# Reviewing a minibinder for an atypical PilZ domain protein

The binder covers a largely helical surface of a Rhodanobacteraceae cyclic di-GMP receptor with an atypical PilZ domain, where nonpolar side chains lie among charged ones. All structures and binding outcomes here are computed, not measured.

Target sequence: MNASAWDEFQQLLACEGDWLAELEPLSLPLDERMAAGYAERNLAALGMLDVLDERTAEVSDEDSPLVQDLARMDAKLTALIHIINRVLIPDALTRPRHTLRFNAVGALVPPALAPAGEGALLRIRLDACPSFPLELPVRVERRFPDGRVFLTFENHSDALGEGLERMVFRHHRRRVAVTRQGHGPAA

Starting binder, 67 residues in three helices: GMSPEEELAAIVDEQARAVARLFARNPEEAERFQREYDEIKRRYEGEGDLSQALIFSLLFMLRFLRR

A model of the two together, with the target as the first chain:
Amino acid sequence: MNASAWDEFQQLLACEGDWLAELEPLSLPLDERMAAGYAERNLAALGMLDVLDERTAEVSDEDSPLVQDLARMDAKLTALIHIINRVLIPDALTRPRHTLRFNAVGALVPPALAPAGEGALLRIRLDACPSFPLELPVRVERRFPDGRVFLTFENHSDALGEGLERMVFRHHRRRVAVTRQGHGPAA
Amino acid sequence: GMSPEEELAAIVDEQARAVARLFARNPEEAERFQREYDEIKRRYEGEGDLSQALIFSLLFMLRFLRR
Repeated sequence: MNASAWDEFQQLLACEGDWLAELEPLSLPLDERMAAGYAERNLAALGMLDVLDERTAEVSDEDSPLVQDLARMDAKLTALIHIINRVLIPDALTRPRHTLRFNAVGALVPPALAPAGEGALLRIRLDACPSFPLELPVRVERRFPDGRVFLTFENHSDALGEGLERMVFRHHRRRVAVTRQGHGPAA
Repeated sequence: GMSPEEELAAIVDEQARAVARLFARNPEEAERFQREYDEIKRRYEGEGDLSQALIFSLLFMLRFLRR
């Protein structure tokens, strides 16, 4: 028995939450140049999110001058990212958030995001770096009676799939950590 | 005067030079860093807005520092 994409999506761990997200029309199939361009940008974005999520060891006066210099530069670059996210994209930050669920297979989007056509570009701005969104070509796989739409990602490499899986695992770990600290459940 | 965008771009370029100095011990690595930085700027110049180019450049630098 062959599992559908919807069945696979439901069986795998997913990010679920409120994000700045939008869909714009996109003609499918993509030509090879456009497909490669989106894949390259998304791979770069996922790799950069890995960098931002990496824990940085605390540095003391006992560490070498080079280690101290690297730590100071790391802090400056991180601060600049936050400044730019707050200063240069205020219109993006005022756009509505949408509750959606996504993983390496695809995305389940609410009626407010439902695309009119069969192809779209799904843009998701993660809280860690809203200035640099994921921009994922998608195809409508299933429209549900309640208005939700299941979207599958158009051709992406194993590397993109692995990057999305890492992002999902990081999201899940943060949810588990919050729950164990006795805070109320995330809505 | 310079716009906030232009000021931030100049600051990011300054940080790129500072990162390159940290890796100056290896000329090949410094040259690779500079090529990749210039390519990032070129790629996003026509397709993305300035904030995307600056953020991607900063994230690229962080990747180099954390290696």

Substitutions always refer to the binder. Each design is built on the running best, initially this starting binder, and compared with it.

## Along helix 3

The first design combines L58→Q, L59→I and R63→M. The old leucines both touch target I81, with L58 also reaching target L80 and L59 target M48, L52 and F132; R63 meets target V51. For binding, the combination is predicted to be very harmful. No reliable pose emerges, possibly because glutamine puts a polar group against nonpolar side chains.

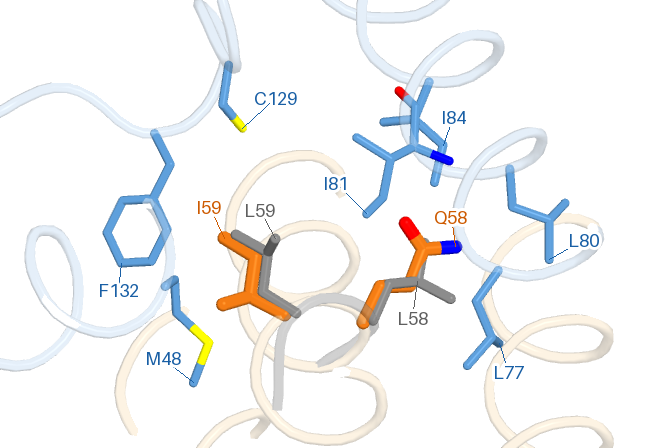
L59→I and L58→Q are overlaid on the earlier pose near target M48, L80 and I81, with old side chains gray, new ones orange and target residues blue. Here and below, any dashes link polar atoms that lie close in one sampled model; the text counts only contacts that most of the models share.

Next come R43→K, F60→K and L62→R. R43 pairs with target E40, F60 grazes target M48, and L62 rests on target D74 and L77. Probably, these leave the binder holding about as tightly, and they are not kept. R62 forms salt bridges with target E54 and D74, but lost packing at binder I55, L59 and R63 may offset them.

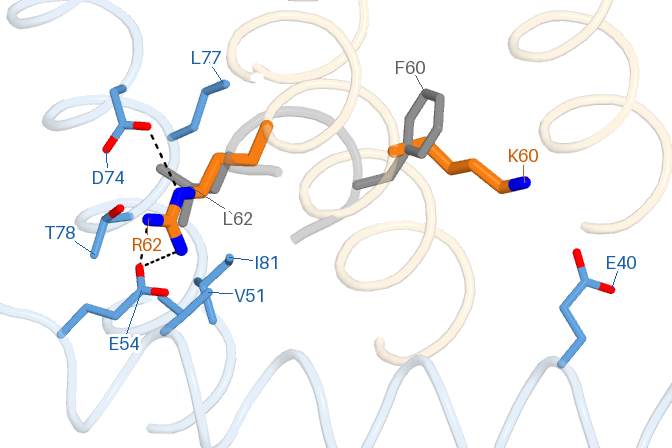
L62→R and F60→K are shown with target E40, E54, D74 and L77.

Y44→L, S51→P and R66→L alter contacts with target R41, L88, and V51 and D74, respectively. With these, predicted affinity falls steeply. The complex cannot be modelled confidently. Proline may disturb helix 3, and leucine cannot reproduce R66's salt bridge to target D74 or its hydrogen bond to the backbone of target V51.

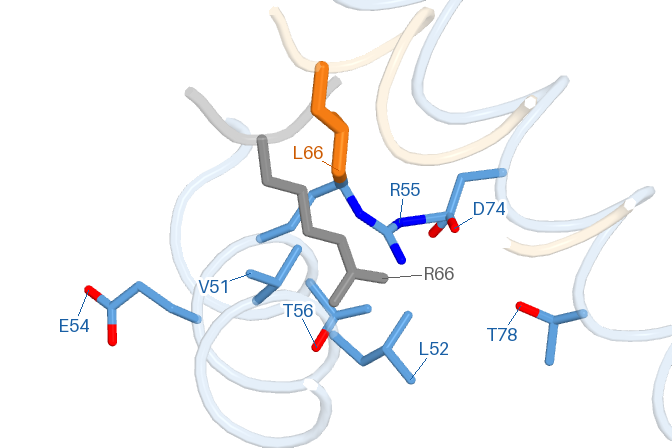
R66→L is shown with target V51, E54 and D74.

S51→F, L59→F and L65→M replace residues lying against target L88, M48 and M73, respectively. Against the running best, this design loses heavily on predicted affinity. Its placement is uncertain; the new rings may crowd the interface.

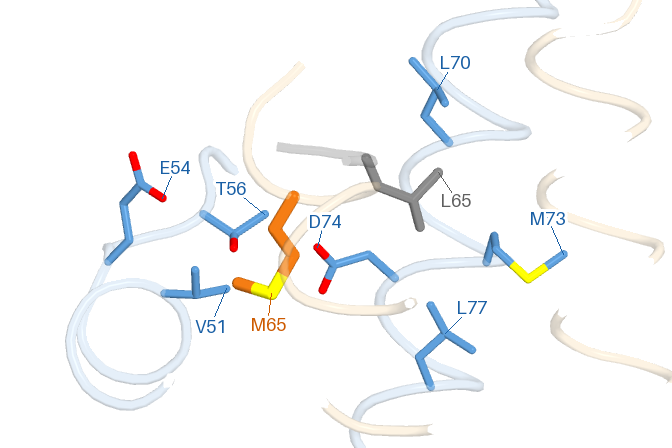
L65→M is overlaid on the earlier pose near target L70, M73 and L77.

## Helices 1 and 3 around target I84

L8→F, R43→K and L59→E change the residue on target I84 and L88, the partner of target E40, and the leucine among target M48, I81 and F132. Should they be adopted, the target is predicted to be held more tightly, so this becomes the running best. F8 additionally reaches target I83 and V87, K43 retains the salt bridge, and E59 lies along target M48 and V51. The ring's wider coverage is a plausible reason, though no substitution is isolated.

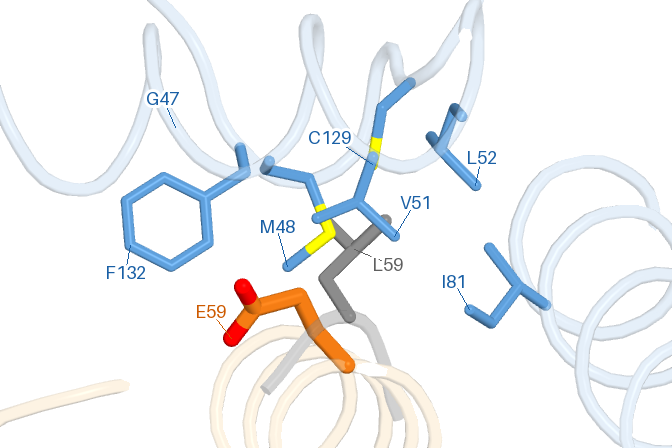
L59→E is shown with target M48, V51, I81 and F132.

L58→E, M61→A and R66→L affect the leucine originally on target L80 and I81, the methionine on target L77, and the arginine now bridging target E54 and D74. The modelled effect on binding is severely harmful, with no dependable pose. Burying a carboxylate, shortening a packing residue and removing salt bridges could each contribute.

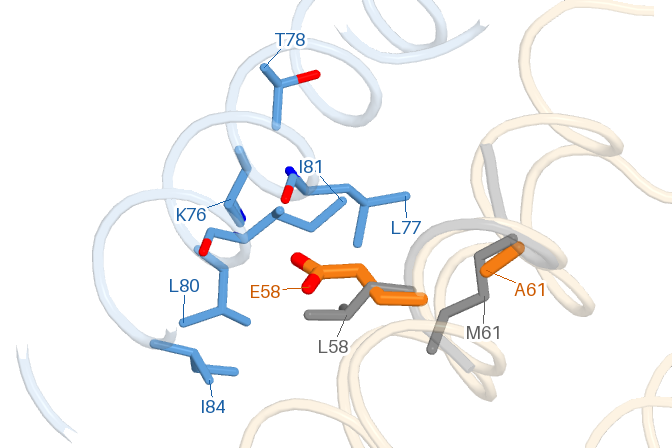
L58→E and M61→A are overlaid on the earlier pose near target L77, L80 and I81.

Another design makes F8→L, Q15→L and I55→F. F8 covers target I83, I84, V87 and L88, Q15 touches target L77, and I55 sits on target M48, I81 and I84. Probably, the binder now holds far less tightly. F55 adds target N85, C129 and S131, but L8 keeps only target I84, L15 makes glancing contact, and binder I11 leaves target L80. Helix 1's loosened packing may be responsible.

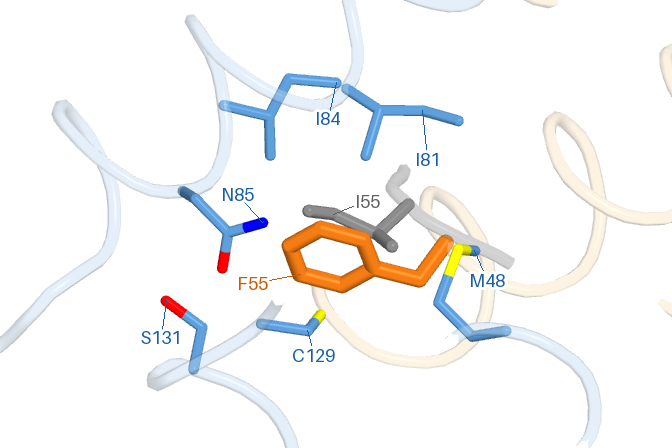
I55→F is shown with target M48, I84, N85, C129 and S131.

S51→D, I55→E and E59→D involve residues touching target L88, I84 and M48, respectively. In this case, affinity will probably decrease sharply. No convincing complex is found, perhaps because the clustered carboxylates would have to shed water against mostly nonpolar partners.

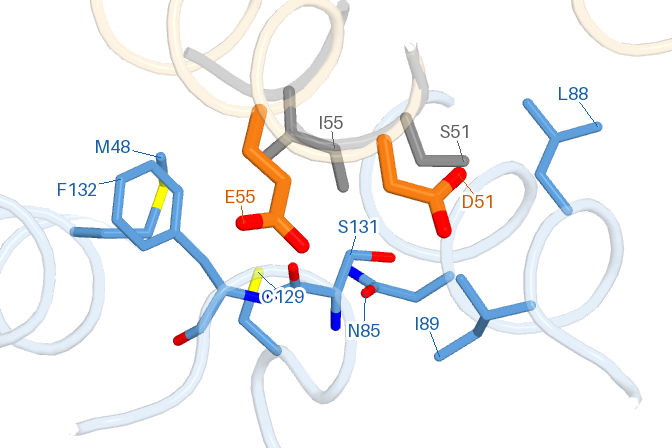
I55→E and S51→D are overlaid on the earlier pose near target M48, L88 and F132.

E5→L, A18→V and K43→R replace a contact with target L88, a faint one with target M73, and the salt bridge partner of target E40. This design loses to the running best on computed affinity. All retain their partners, and V18 packs more fully, yet binder F8 loses target V87 and binder I11 loses target L80. Helix 1 may have shifted.

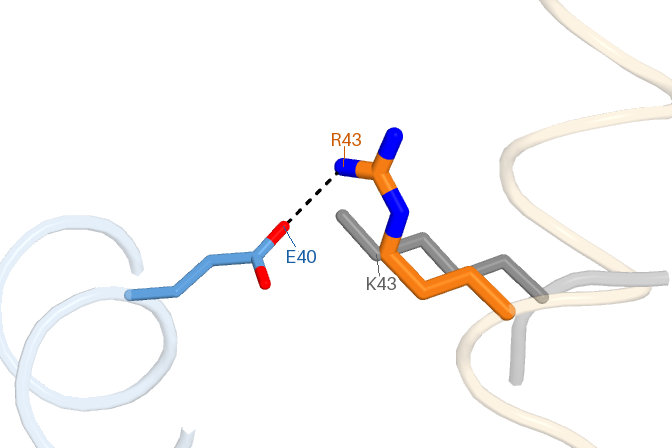
K43→R is shown with target E40.

F8→Y and K43→R accompany L62→I, at the leucine touching target V51, D74 and L77. With these adopted, the target is expected to be held much more weakly. The pose is unresolved. Tyrosine's hydroxyl may suit F8's nonpolar patch poorly, and branched isoleucine may fit differently from leucine.

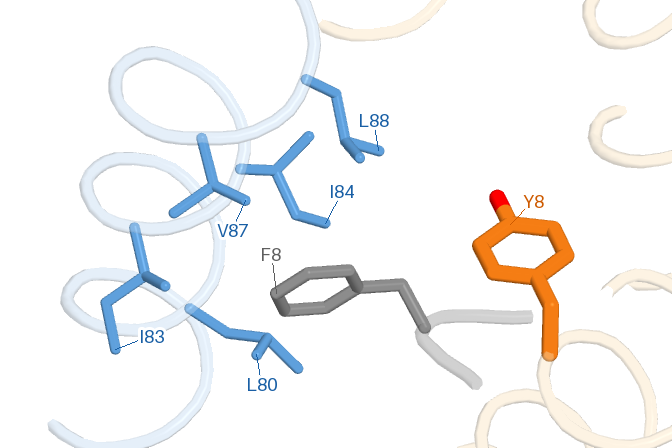
F8→Y is overlaid on the earlier pose near target I83, I84, V87 and L88.

## The target's loops and helix edges

E5→L, Q52→F and R66→L change a contact with target L88 and residues that hydrogen-bond to the backbone at target S131 and V51. For binding, the set is predicted to be very damaging, and no trustworthy pose results. Neither phenylalanine nor leucine can supply those side-chain bonds, or R66's salt bridges.

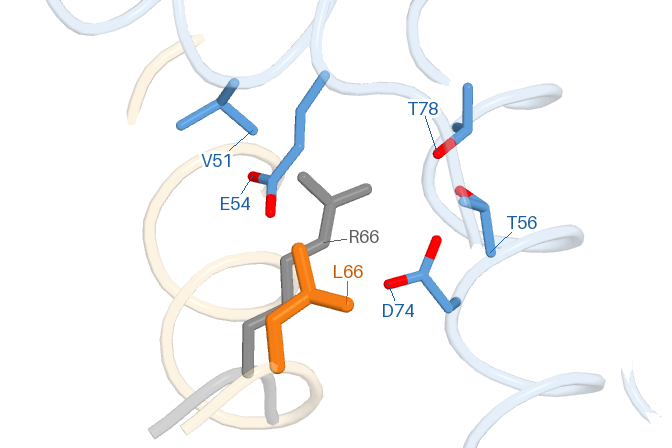
R66→L is overlaid on the earlier pose near target V51, E54 and D74.

F8→I, S51→Y and I55→Y alter residues grouped around target I84 and L88. Probably, they leave the binder attached less tightly. Y51 hydrogen-bonds to the backbone of target L88, and Y55 to target N85 and S131, but I8 misses target I83 and V87. The new bonds may not repay the lost packing.

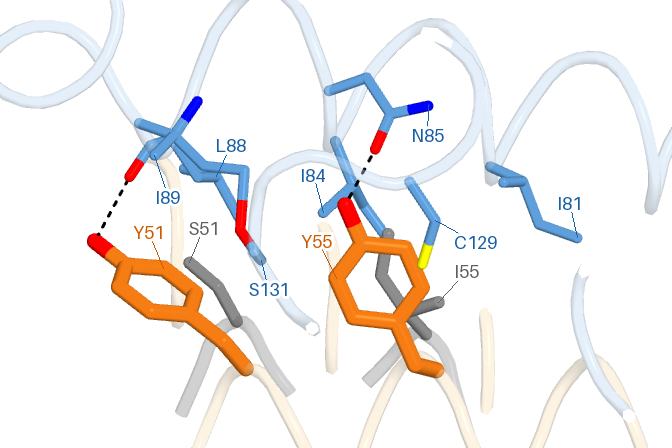
I55→Y and S51→Y are shown with target N85, L88 and S131.

Q15→E, I55→F and F56→R replace residues touching target L77; target M48, I81 and I84; and target A44 and F132. With them, predicted affinity increases, giving a new running best. E15 gains a salt bridge to target K76, F55 spreads to target N85, C129, S131 and F132, and R56 keeps target A44. I55→F also appeared in a much poorer design that lacked F8, so its value may depend on its companions.

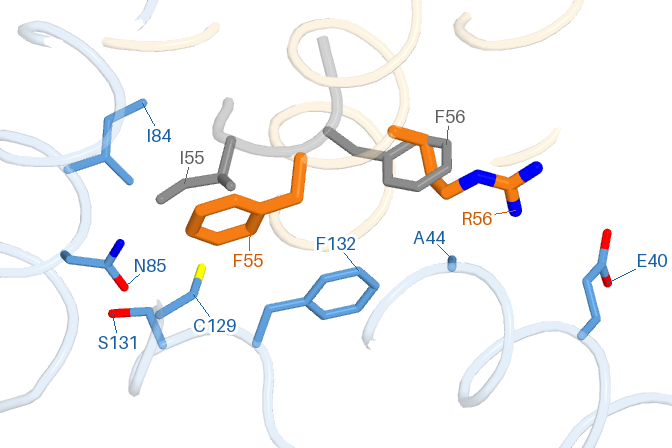
I55→F and F56→R are shown with target A44, I84, C129 and F132.

E5→R, I11→F and F23→Q alter contacts with target L88, L80 and L70, respectively. Against the running best, this design loses on modelled affinity. F11 and Q23 keep their partners, but R5 has no stable contact and binder F8 loses target I83, V87 and L88. The bulkier F11 may be displacing its neighbour.

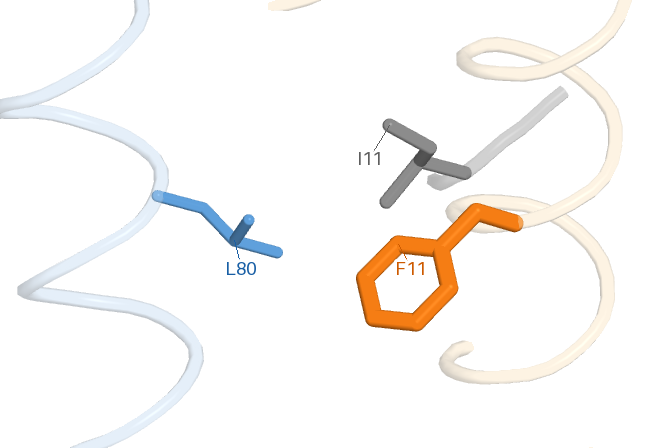
I11→F is shown with target L80.

R25→G, E59→L and L62→K change a loop residue without a lasting target contact, the glutamate on target G47 and M48, and the leucine on target V51, D74 and L77. If they are adopted, the target is expected to be held about equally tightly; the running best stays. L59 packs more widely, and K62 bonds with target D74 and T78. Binder R63 loses target G47 and V51, which may cancel those gains.

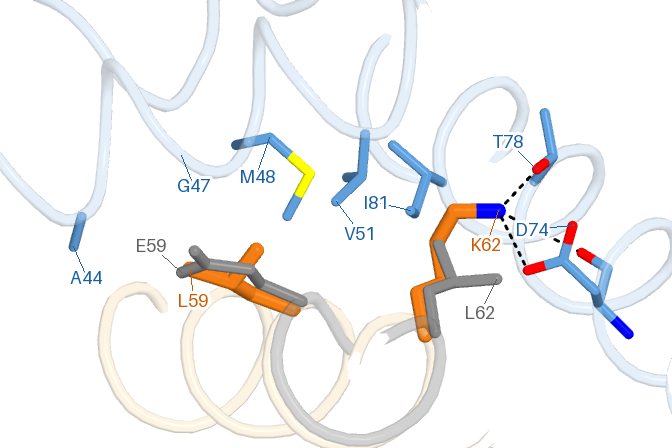
L62→K and E59→L are shown with target M48, V51, D74 and T78.

E15→S, Q52→M and R66→S replace the polar partners of target K76, R41, and E54 and D74, respectively. The predicted effect on binding is strongly harmful. No credible pose remains, plausibly because salt bridges and hydrogen bonds disappear at separate points.

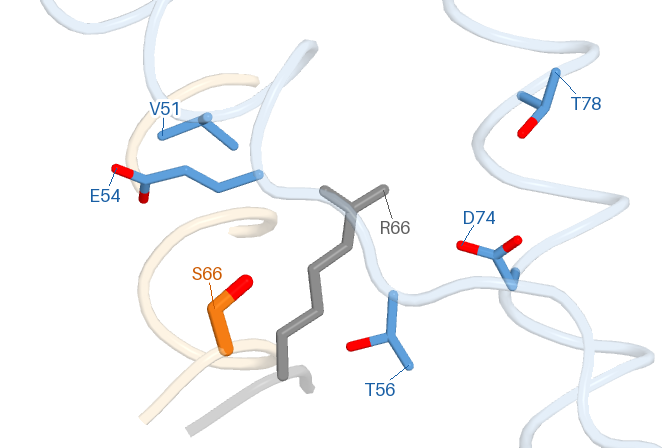
R66→S is shown with target V51, E54 and D74.

P4→R, F55→N and L62→K change a proline brushing target V87 and L88, the ring between target M48, I84 and F132, and the leucine beside target D74. Probably, the binder holds much less tightly, and its position cannot be established. K62 was tolerated earlier, so suspicion falls more on losing the ring or the proline.

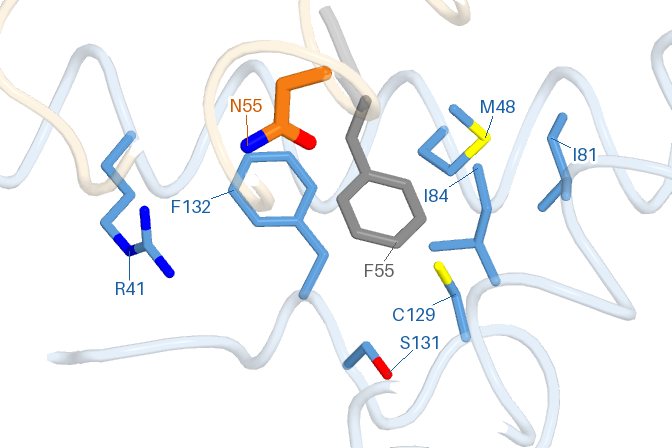
F55→N is overlaid on the earlier pose near target M48, I84 and F132.

F8→K, A18→N and L54→M replace the ring that now also reaches target L80, and light contacts with target M73 and L88. With these changes, affinity will probably drop sharply. The model gives no secure pose; a charged lysine seems a poor match for F8's nonpolar surroundings.

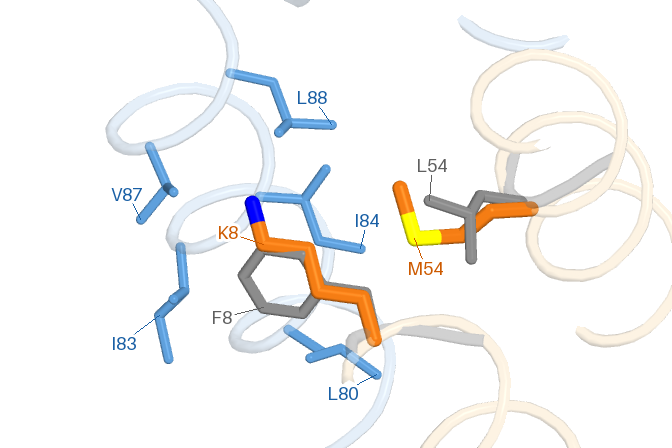
F8→K and L54→M are overlaid on the earlier pose near target L80, I84 and L88.

## The whole interface

The best design carries L8→F, Q15→E, R43→K, I55→F, F56→R and L59→E. Its interface is modelled confidently, and its predicted binding is far better than the starting binder's.

Final sequence: GMSPEEEFAAIVDEEARAVARLFARNPEEAERFQREYDEIKRKYEGEGDLSQALFRSLEFMLRFLRR

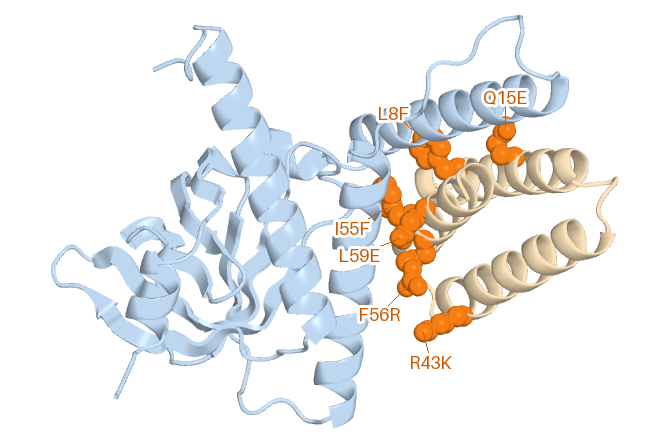
The final complex shows the target in pale blue and the binder in pale orange, with changed side chains as orange spheres.

Because substitutions came in groups, preferences at single positions are inferences. The predictions favor phenylalanine at binder position 8, over target L80, I83, I84, V87 and L88, and a large nonpolar residue at 55, between target M48, I84 and F132. Binder L58 and M61 supply nonpolar cover for target I81 and L77.

Around that packing, they favor binder R66 facing target E54 and D74, E15 facing target K76, a basic residue at 43 facing target E40, and Q52 bonding to target R41. Position 59 accepts glutamate or leucine, and 62 can accept leucine, arginine or lysine.

The predictions argue against replacing F8 or R66, placing acids or amides at binder 55 or 58, and making helix 1 substitutions that gain local bulk while loosening F8's contacts.